# Reshaping a minibinder against a bacterial DUF2958 protein

The binder covered a surface of loops and short stretches of strand on a bacterial DUF2958 domain-containing protein, where aromatic and aliphatic side chains lay among charged ones. The 79-residue minibinder met it with two helices.

Target sequence: MSNHPYEASPYLTGPAYIYITSADGLPSPQQADDDSDAVARVKLFDPNGAWTWYVAGYDPETRIAWGLVDGFEQEYGSIDMAELVAVRGALGLPIERDLYWRPCPLAKCLR

Starting binder: RLRYDGPLSFEEAFLILYEERLAGRLDGLTLHIRYRDDDGDIIDEYYDIDADNYREIKSLLHNHREDYDNVIIEIYRND

Here is the predicted structure of the unmutated complex.
Amino acid sequence: MSNHPYEASPYLTGPAYIYITSADGLPSPQQADDDSDAVARVKLFDPNGAWTWYVAGYDPETRIAWGLVDGFEQEYGSIDMAELVAVRGALGLPIERDLYWRPCPLAKCLR
Amino acid sequence: RLRYDGPLSFEEAFLILYEERLAGRLDGLTLHIRYRDDDGDIIDEYYDIDADNYREIKSLLHNHREDYDNVIIEIYRND
Repeated sequence: MSNHPYEASPYLTGPAYIYITSADGLPSPQQADDDSDAVARVKLFDPNGAWTWYVAGYDPETRIAWGLVDGFEQEYGSIDMAELVAVRGALGLPIERDLYWRPCPLAKCLR
Repeated sequence: RLRYDGPLSFEEAFLILYEERLAGRLDGLTLHIRYRDDDGDIIDEYYDIDADNYREIKSLLHNHREDYDNVIIEIYRND
């Protein structure tokens, strides 16, 4: 089984930037929402500001993720990946994936 | 140019990495990060930047932004 990118964002030049792949092993949003021990397997961040997304669930058919959204406040909720991969902040920079991230229970991502 | 003027904000550092990547000029850059660790010691870290590691460098910057206050950032070229 090949590892396939589910969510990616193109740079203006060069290869696409990869956010979520099949190898990340994310359960469905419903399964993650129902799991008190849900694990954030993917962390995304906004280089333009303080926003961070801890992703514990994902459905490639709907492109809806689920997890902890850390913006002005921390809230559990759905994440529309189609919208997120298109975000460009005030500096025009795309959202990034934290490549040092190790899977971590969502409860431990709370501030 | 041998270095960018003065210490950088995190946002400036991210922008420099983005622009230098687009220009194909990542190789030869060094990131210098100075911060105070949890024990109160001043730490200086130096990282070579290139086309293979720049994404890890962006993650490292983000994590220092989250973990420490008063981080001093410099980027310069060793040519």

All structures and outcomes here came from computation, not from measured binding. Each step mutated the best design so far, called the parent sequence, and was compared with it.

## Step 1: Leu60 to Ile

Leu60, in the binder's second helix, rested against target Tyr100. With Ile there, the modelled interface deteriorated, and no reliable binding arrangement emerged. Ile branches close to the backbone, which may have suited the helix and the neighbouring ring less well.

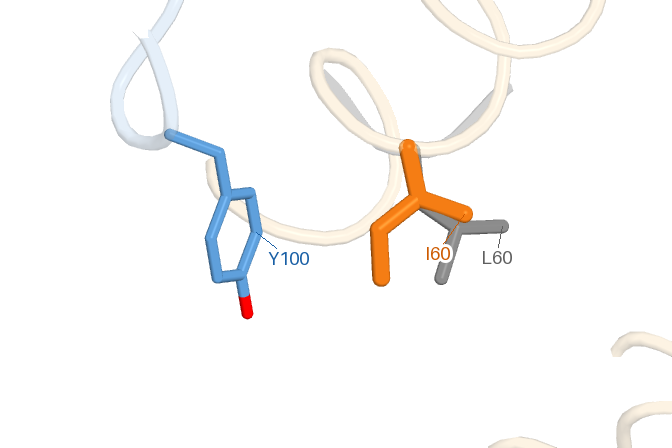
Leu60 to Ile beside target Tyr100, with the old side chain gray, the new one orange and target residues blue. Throughout, dashed lines are the polar contacts of just the one model drawn; the text follows the consensus of the predictions, so the two can differ.

## Step 2: Tyr18 to Val

Binder Tyr18, in the first helix, lay against target Leu93. Changing it to Val made the modelled interface deteriorate and left the binder's placement uncertain. Val was probably too short to replace the ring's hydrophobic contact.

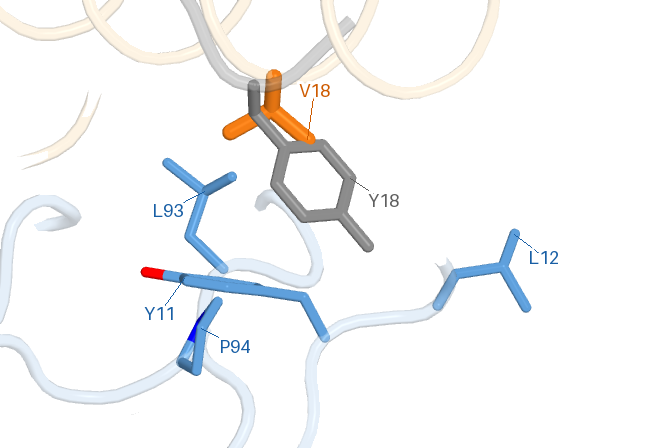
Tyr18 to Val, with target Tyr11, Leu93 and Pro94.

## Step 3: Arg55 to Gly and His62 to Tyr

In the binder's second helix, Arg55 touched target Tyr17 and His62 touched target Phe45. The modelled interface deteriorated, with no dependable docking. Gly removes a side chain and loosens helices, while Tyr adds bulk, so either could have been responsible.

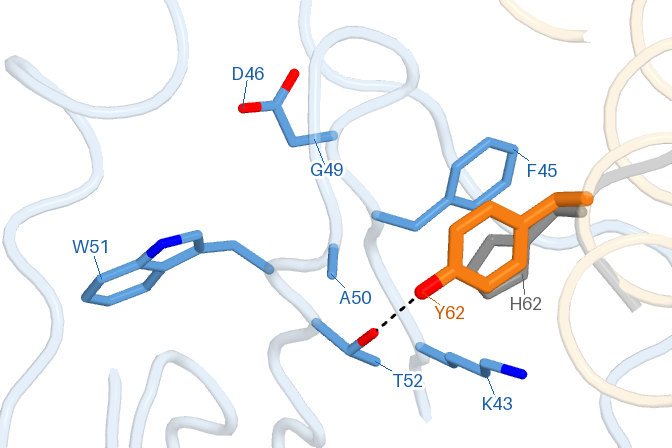
His62 to Tyr, with target Lys43, Phe45 and Asp46.

## Step 4: Asn63 to His

Binder Asn63, in the second helix, hydrogen-bonded to target Lys43 and Asp98. The modelled interface improved, and the mutant became the parent sequence. His63 kept the bond to Asp98 and pressed against both Asp98 and target Tyr100, while binder His62 took up contact with Lys43. A polar ring apparently offered extra contact surface while still hydrogen bonding.

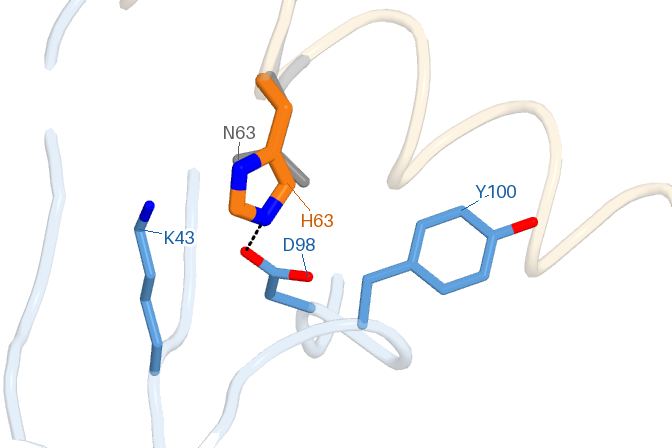
Asn63 to His, with target Lys43, Asp98 and Tyr100.

## Step 5: Glu11 to Trp

Glu11, in the binder's first helix, leaned on target Asn48. Trp caused the modelled interface to deteriorate, and the complex could not be placed with confidence. Its large ring system may have been too much for this spot.

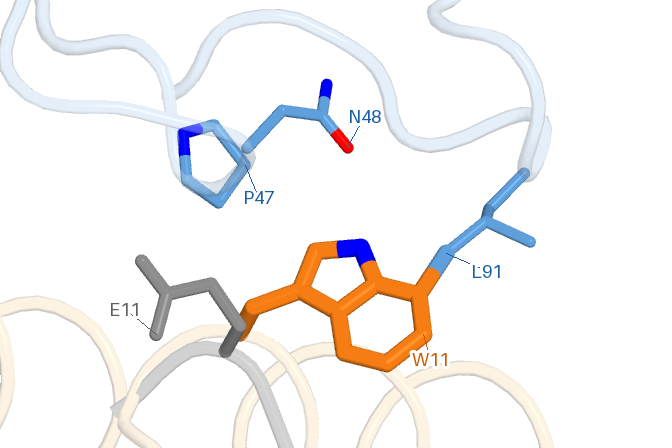
Glu11 to Trp, with target Pro47, Asn48 and Leu91.

## Step 6: Glu56 to Met and Leu60 to Glu

Both second-helix residues of the binder touched target Tyr100, and Glu56 also met target Leu99. Together the mutations made the modelled interface deteriorate. Met56 kept the same partners and Glu60 added a hydrogen bond to Tyr100, but binder His62 no longer rested on target Lys43. Putting a charge in place of Leu may have cost more than the bond repaid, though neither mutation was tested alone.

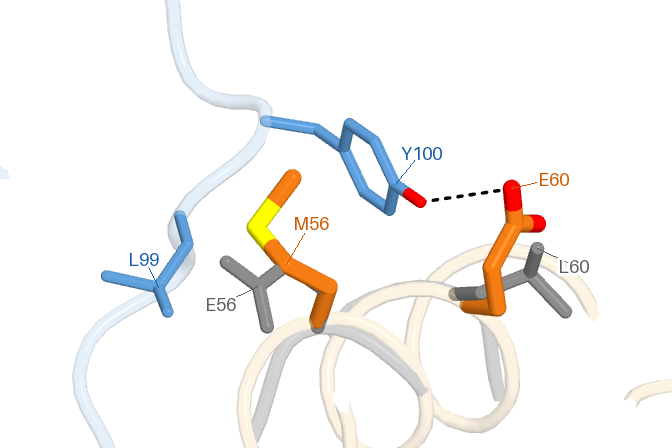
Glu56 to Met and Leu60 to Glu, with target Leu99 and Tyr100.

## Step 7: Arg21 to Lys and Leu22 to Phe

In the binder's first helix, Arg21 hydrogen-bonded to the backbone of target Thr13, while Leu22 had no lasting contact. The modelled interface deteriorated. Lys21 only grazed target Thr13 and Gly14, although Phe22 reached target Tyr11 and binder Arg55 met target Leu99. Losing the backbone bond may have outweighed these gains.

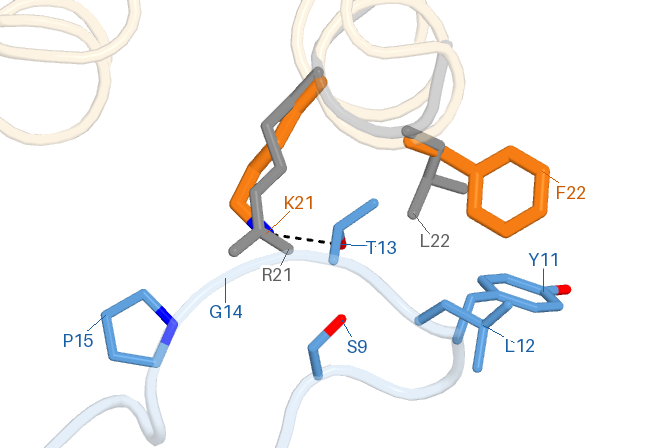
Arg21 to Lys and Leu22 to Phe, with target Tyr11, Thr13 and Gly14.

## Step 8: Lys58 to Met

Binder Lys58, in the second helix, lay along target Glu96 and formed a salt bridge with it. With Met, the modelled interface improved, giving a new parent sequence.

Met58 still touched Glu96. Hydrogen bonds appeared from binder Tyr54 to target Tyr17, and from binder Arg21 and Arg55 to the backbones of target Pro15 and Ile18, respectively, while binder Glu11 drew away from target Asn48. An uncharged side chain may have settled more easily near target Phe45 and Leu93, since burying a charge is costly even with a partner.

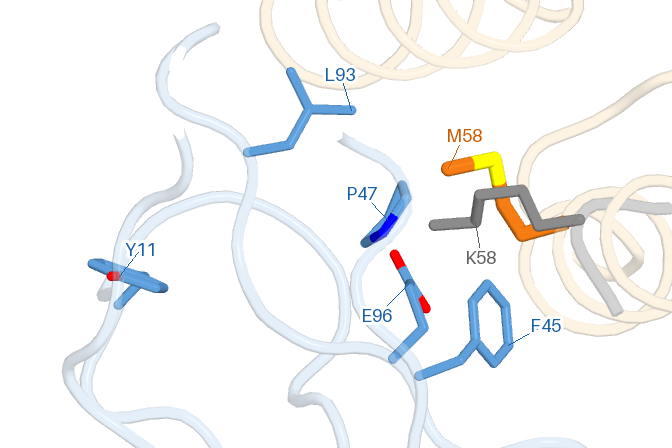
Lys58 to Met, with target Phe45, Leu93 and Glu96.

## Step 9: Asp52 to Glu and Arg55 to Gln

Asp52, in a binder loop, had no persistent contact. Binder Arg55 touched target Tyr17 and Leu99 and bonded to the backbone of target Ile18. The modelled interface improved, and both mutations were carried forward.

Glu52 reached target Pro15, while Gln55 preserved what Arg had done. Binder Arg21 engaged target Tyr11 and binder Glu56 bonded to target Tyr100, although some contacts faded, including binder Tyr54's bond to Tyr17. Longer reach at 52 or a more compact, neutral residue at 55 could have helped.

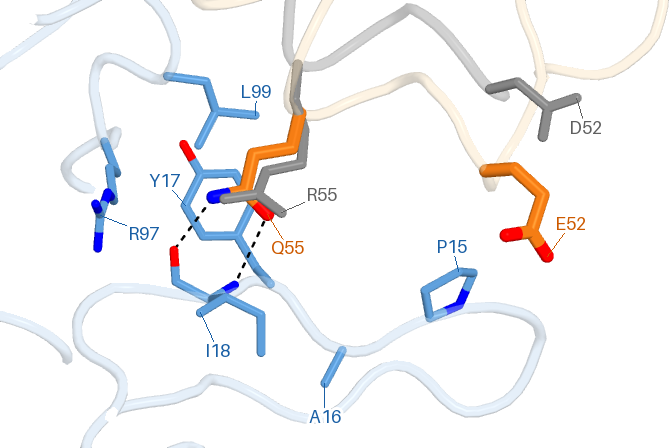
Asp52 to Glu and Arg55 to Gln, with target Pro15, Tyr17, Ile18 and Leu99.

## Step 10: Phe14 to Tyr

Phe14, in the binder's first helix, sat against target Phe45 and Pro47. Tyr left the modelled interface essentially unchanged and was not adopted. It touched Pro47 but not Phe45, and the hydroxyl seemed to offer no advantage.

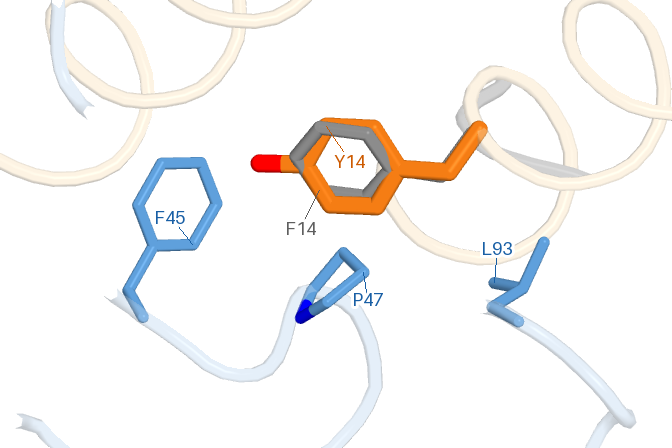
Phe14 to Tyr, with target Phe45, Pro47 and Leu93.

## Step 11: Gln55 to Asn

Binder Gln55 contacted target Tyr17, Leu99 and the Ile18 backbone. Shortening it to Asn made the modelled interface deteriorate. Asn55 gave up those partners and bonded to target Glu96 instead. Despite new contacts elsewhere, binder Arg21 lost target Tyr11 and binder Glu52 lost target Pro15. The amide probably needed Gln's extra carbon to reach the strand.

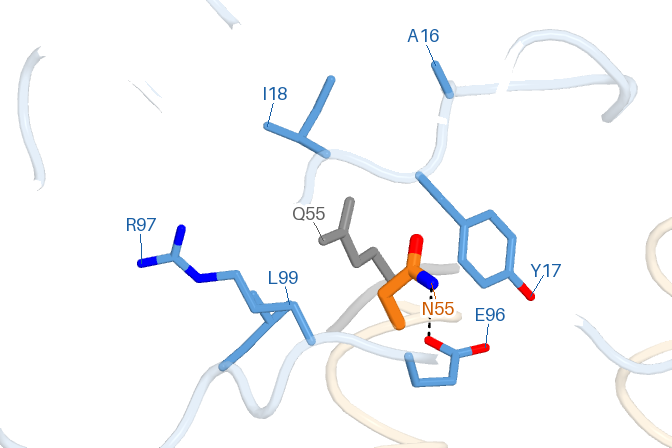
Gln55 to Asn, with target Tyr17, Ile18, Glu96 and Leu99.

## Step 12: Glu11 to Ile and Ile43 to Arg

Binder Glu11 by now only brushed target Asn48, and Ile43, in the binder's second strand, made no regular target contact. The modelled interface improved, and the pair entered the parent sequence. Ile11 lightly touched target Pro47, Asn48 and Leu91, while Arg43 stayed out of contact. These slight contacts did not explain the gain, and neither mutation could be credited separately.

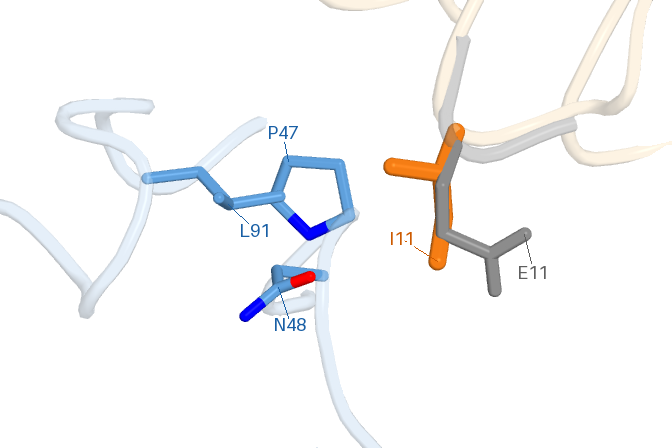
Glu11 to Ile, with target Pro47, Asn48 and Leu91.

## Step 13: Ile11 to Phe

Binder Ile11 skimmed target Pro47, Asn48 and Leu91. On changing to Phe, the modelled interface deteriorated. Yet the ring made firmer contact with target Asn48, Leu91 and Leu93, and binder His62 bonded to target Lys43. The contacts gave no clear explanation, but the earlier Trp result also suggested that large rings fitted poorly here.

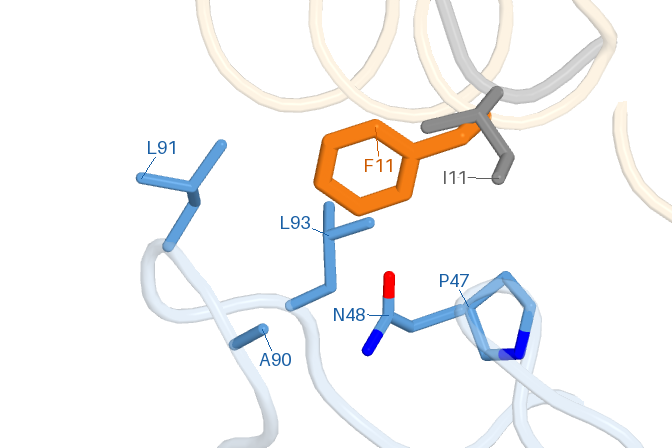
Ile11 to Phe, with target Asn48, Leu91 and Leu93.

## Step 14: Tyr18 to Glu and His62 to Trp

Binder Tyr18 covered target Leu93 and Pro94, and binder His62 touched target Phe45. The modelled interface deteriorated sharply.

Both replacements kept those partners, and Glu18 bonded to target Tyr17. Other contacts shifted, with binder Arg21, Glu52 and Arg65 losing links to target Tyr11, Pro15 and Pro47, respectively. A charge on the hydrophobic patch, an oversized ring at 62, or both may have displaced the helices.

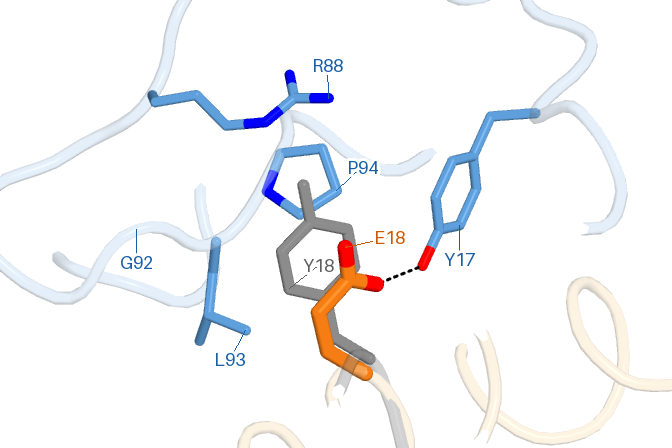
Tyr18 to Glu, with target Tyr17, Leu93 and Pro94.

## Step 15: Arg25 to Lys

Arg25, in a binder loop, made no sustained target contact. The modelled interface held steady with Lys, so the parent sequence stayed. Lys25 was equally detached, although binder Ile11 moved onto target Asn48. Swapping like charges away from the target probably mattered little.

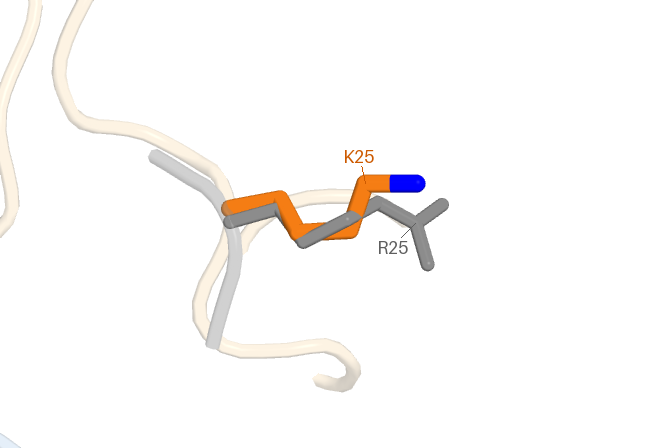
Arg25 to Lys, with no target residue near enough to draw.

## Step 16: Arg65 to Lys

Binder Arg65, in the second helix, hydrogen-bonded to the backbone of target Pro47. The modelled interface stayed about level, and Lys was not kept. Lys65 merely grazed target Gly49, and binder Leu15 lost target Leu91. New contacts from binder His62 to target Lys43 and Asp98 may have compensated.

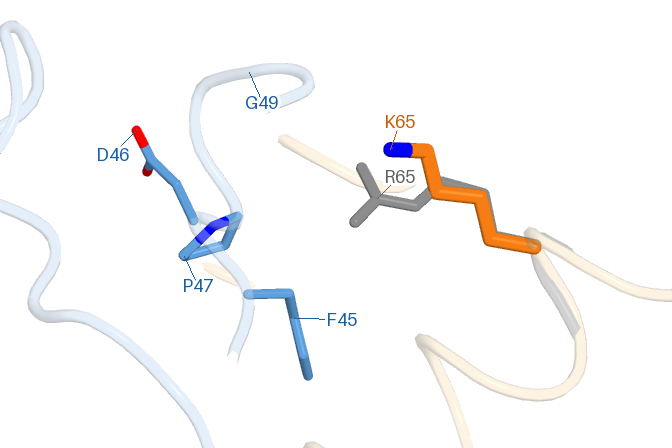
Arg65 to Lys, with target Phe45, Pro47 and Gly49.

## The final design

The best design came from step 12 and carried binder Ile11, Arg43, Glu52, Gln55, Met58 and His63. Its modelled interface was confidently predicted and greatly improved over the start.

Final binder: RLRYDGPLSFIEAFLILYEERLAGRLDGLTLHIRYRDDDGDIRDEYYDIDAENYQEIMSLLHHHREDYDNVIIEIYRND

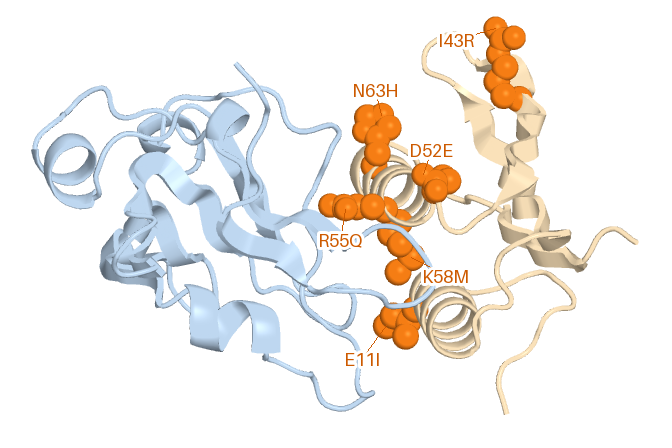
The final complex, with the target pale blue, the binder pale orange and mutated side chains as orange spheres.

## What this target wants from a binder

The predictions favored hydrophobic cover from the binder's first helix: an aromatic residue at 14 against target Pro47, Leu15 against target Leu91 and Leu93, and Tyr18 over target Leu93 and Pro94. Binder Arg21 held the target's Tyr11 and Pro15 through backbone hydrogen bonds.

In the second helix, they favored a side chain at 55 long enough to bond to the target's Ile18 backbone, uncharged Met58 beside target Glu96, and Leu60 and His63 against target Tyr100. Binder Ser59, bonded to the backbone of target Arg97 and Leu99, and Glu66, paired with target Lys43, also contributed contacts but were never varied.

The predictions argued against large rings at binder position 11, Val at 18, Asn at 55 and Ile at 60. Charges at 18 or 60 and larger rings at 62 also looked unfavorable, though they were tested only in pairs. Side-chain size and polarity that matched the local surface appeared to matter more than simply adding contacts.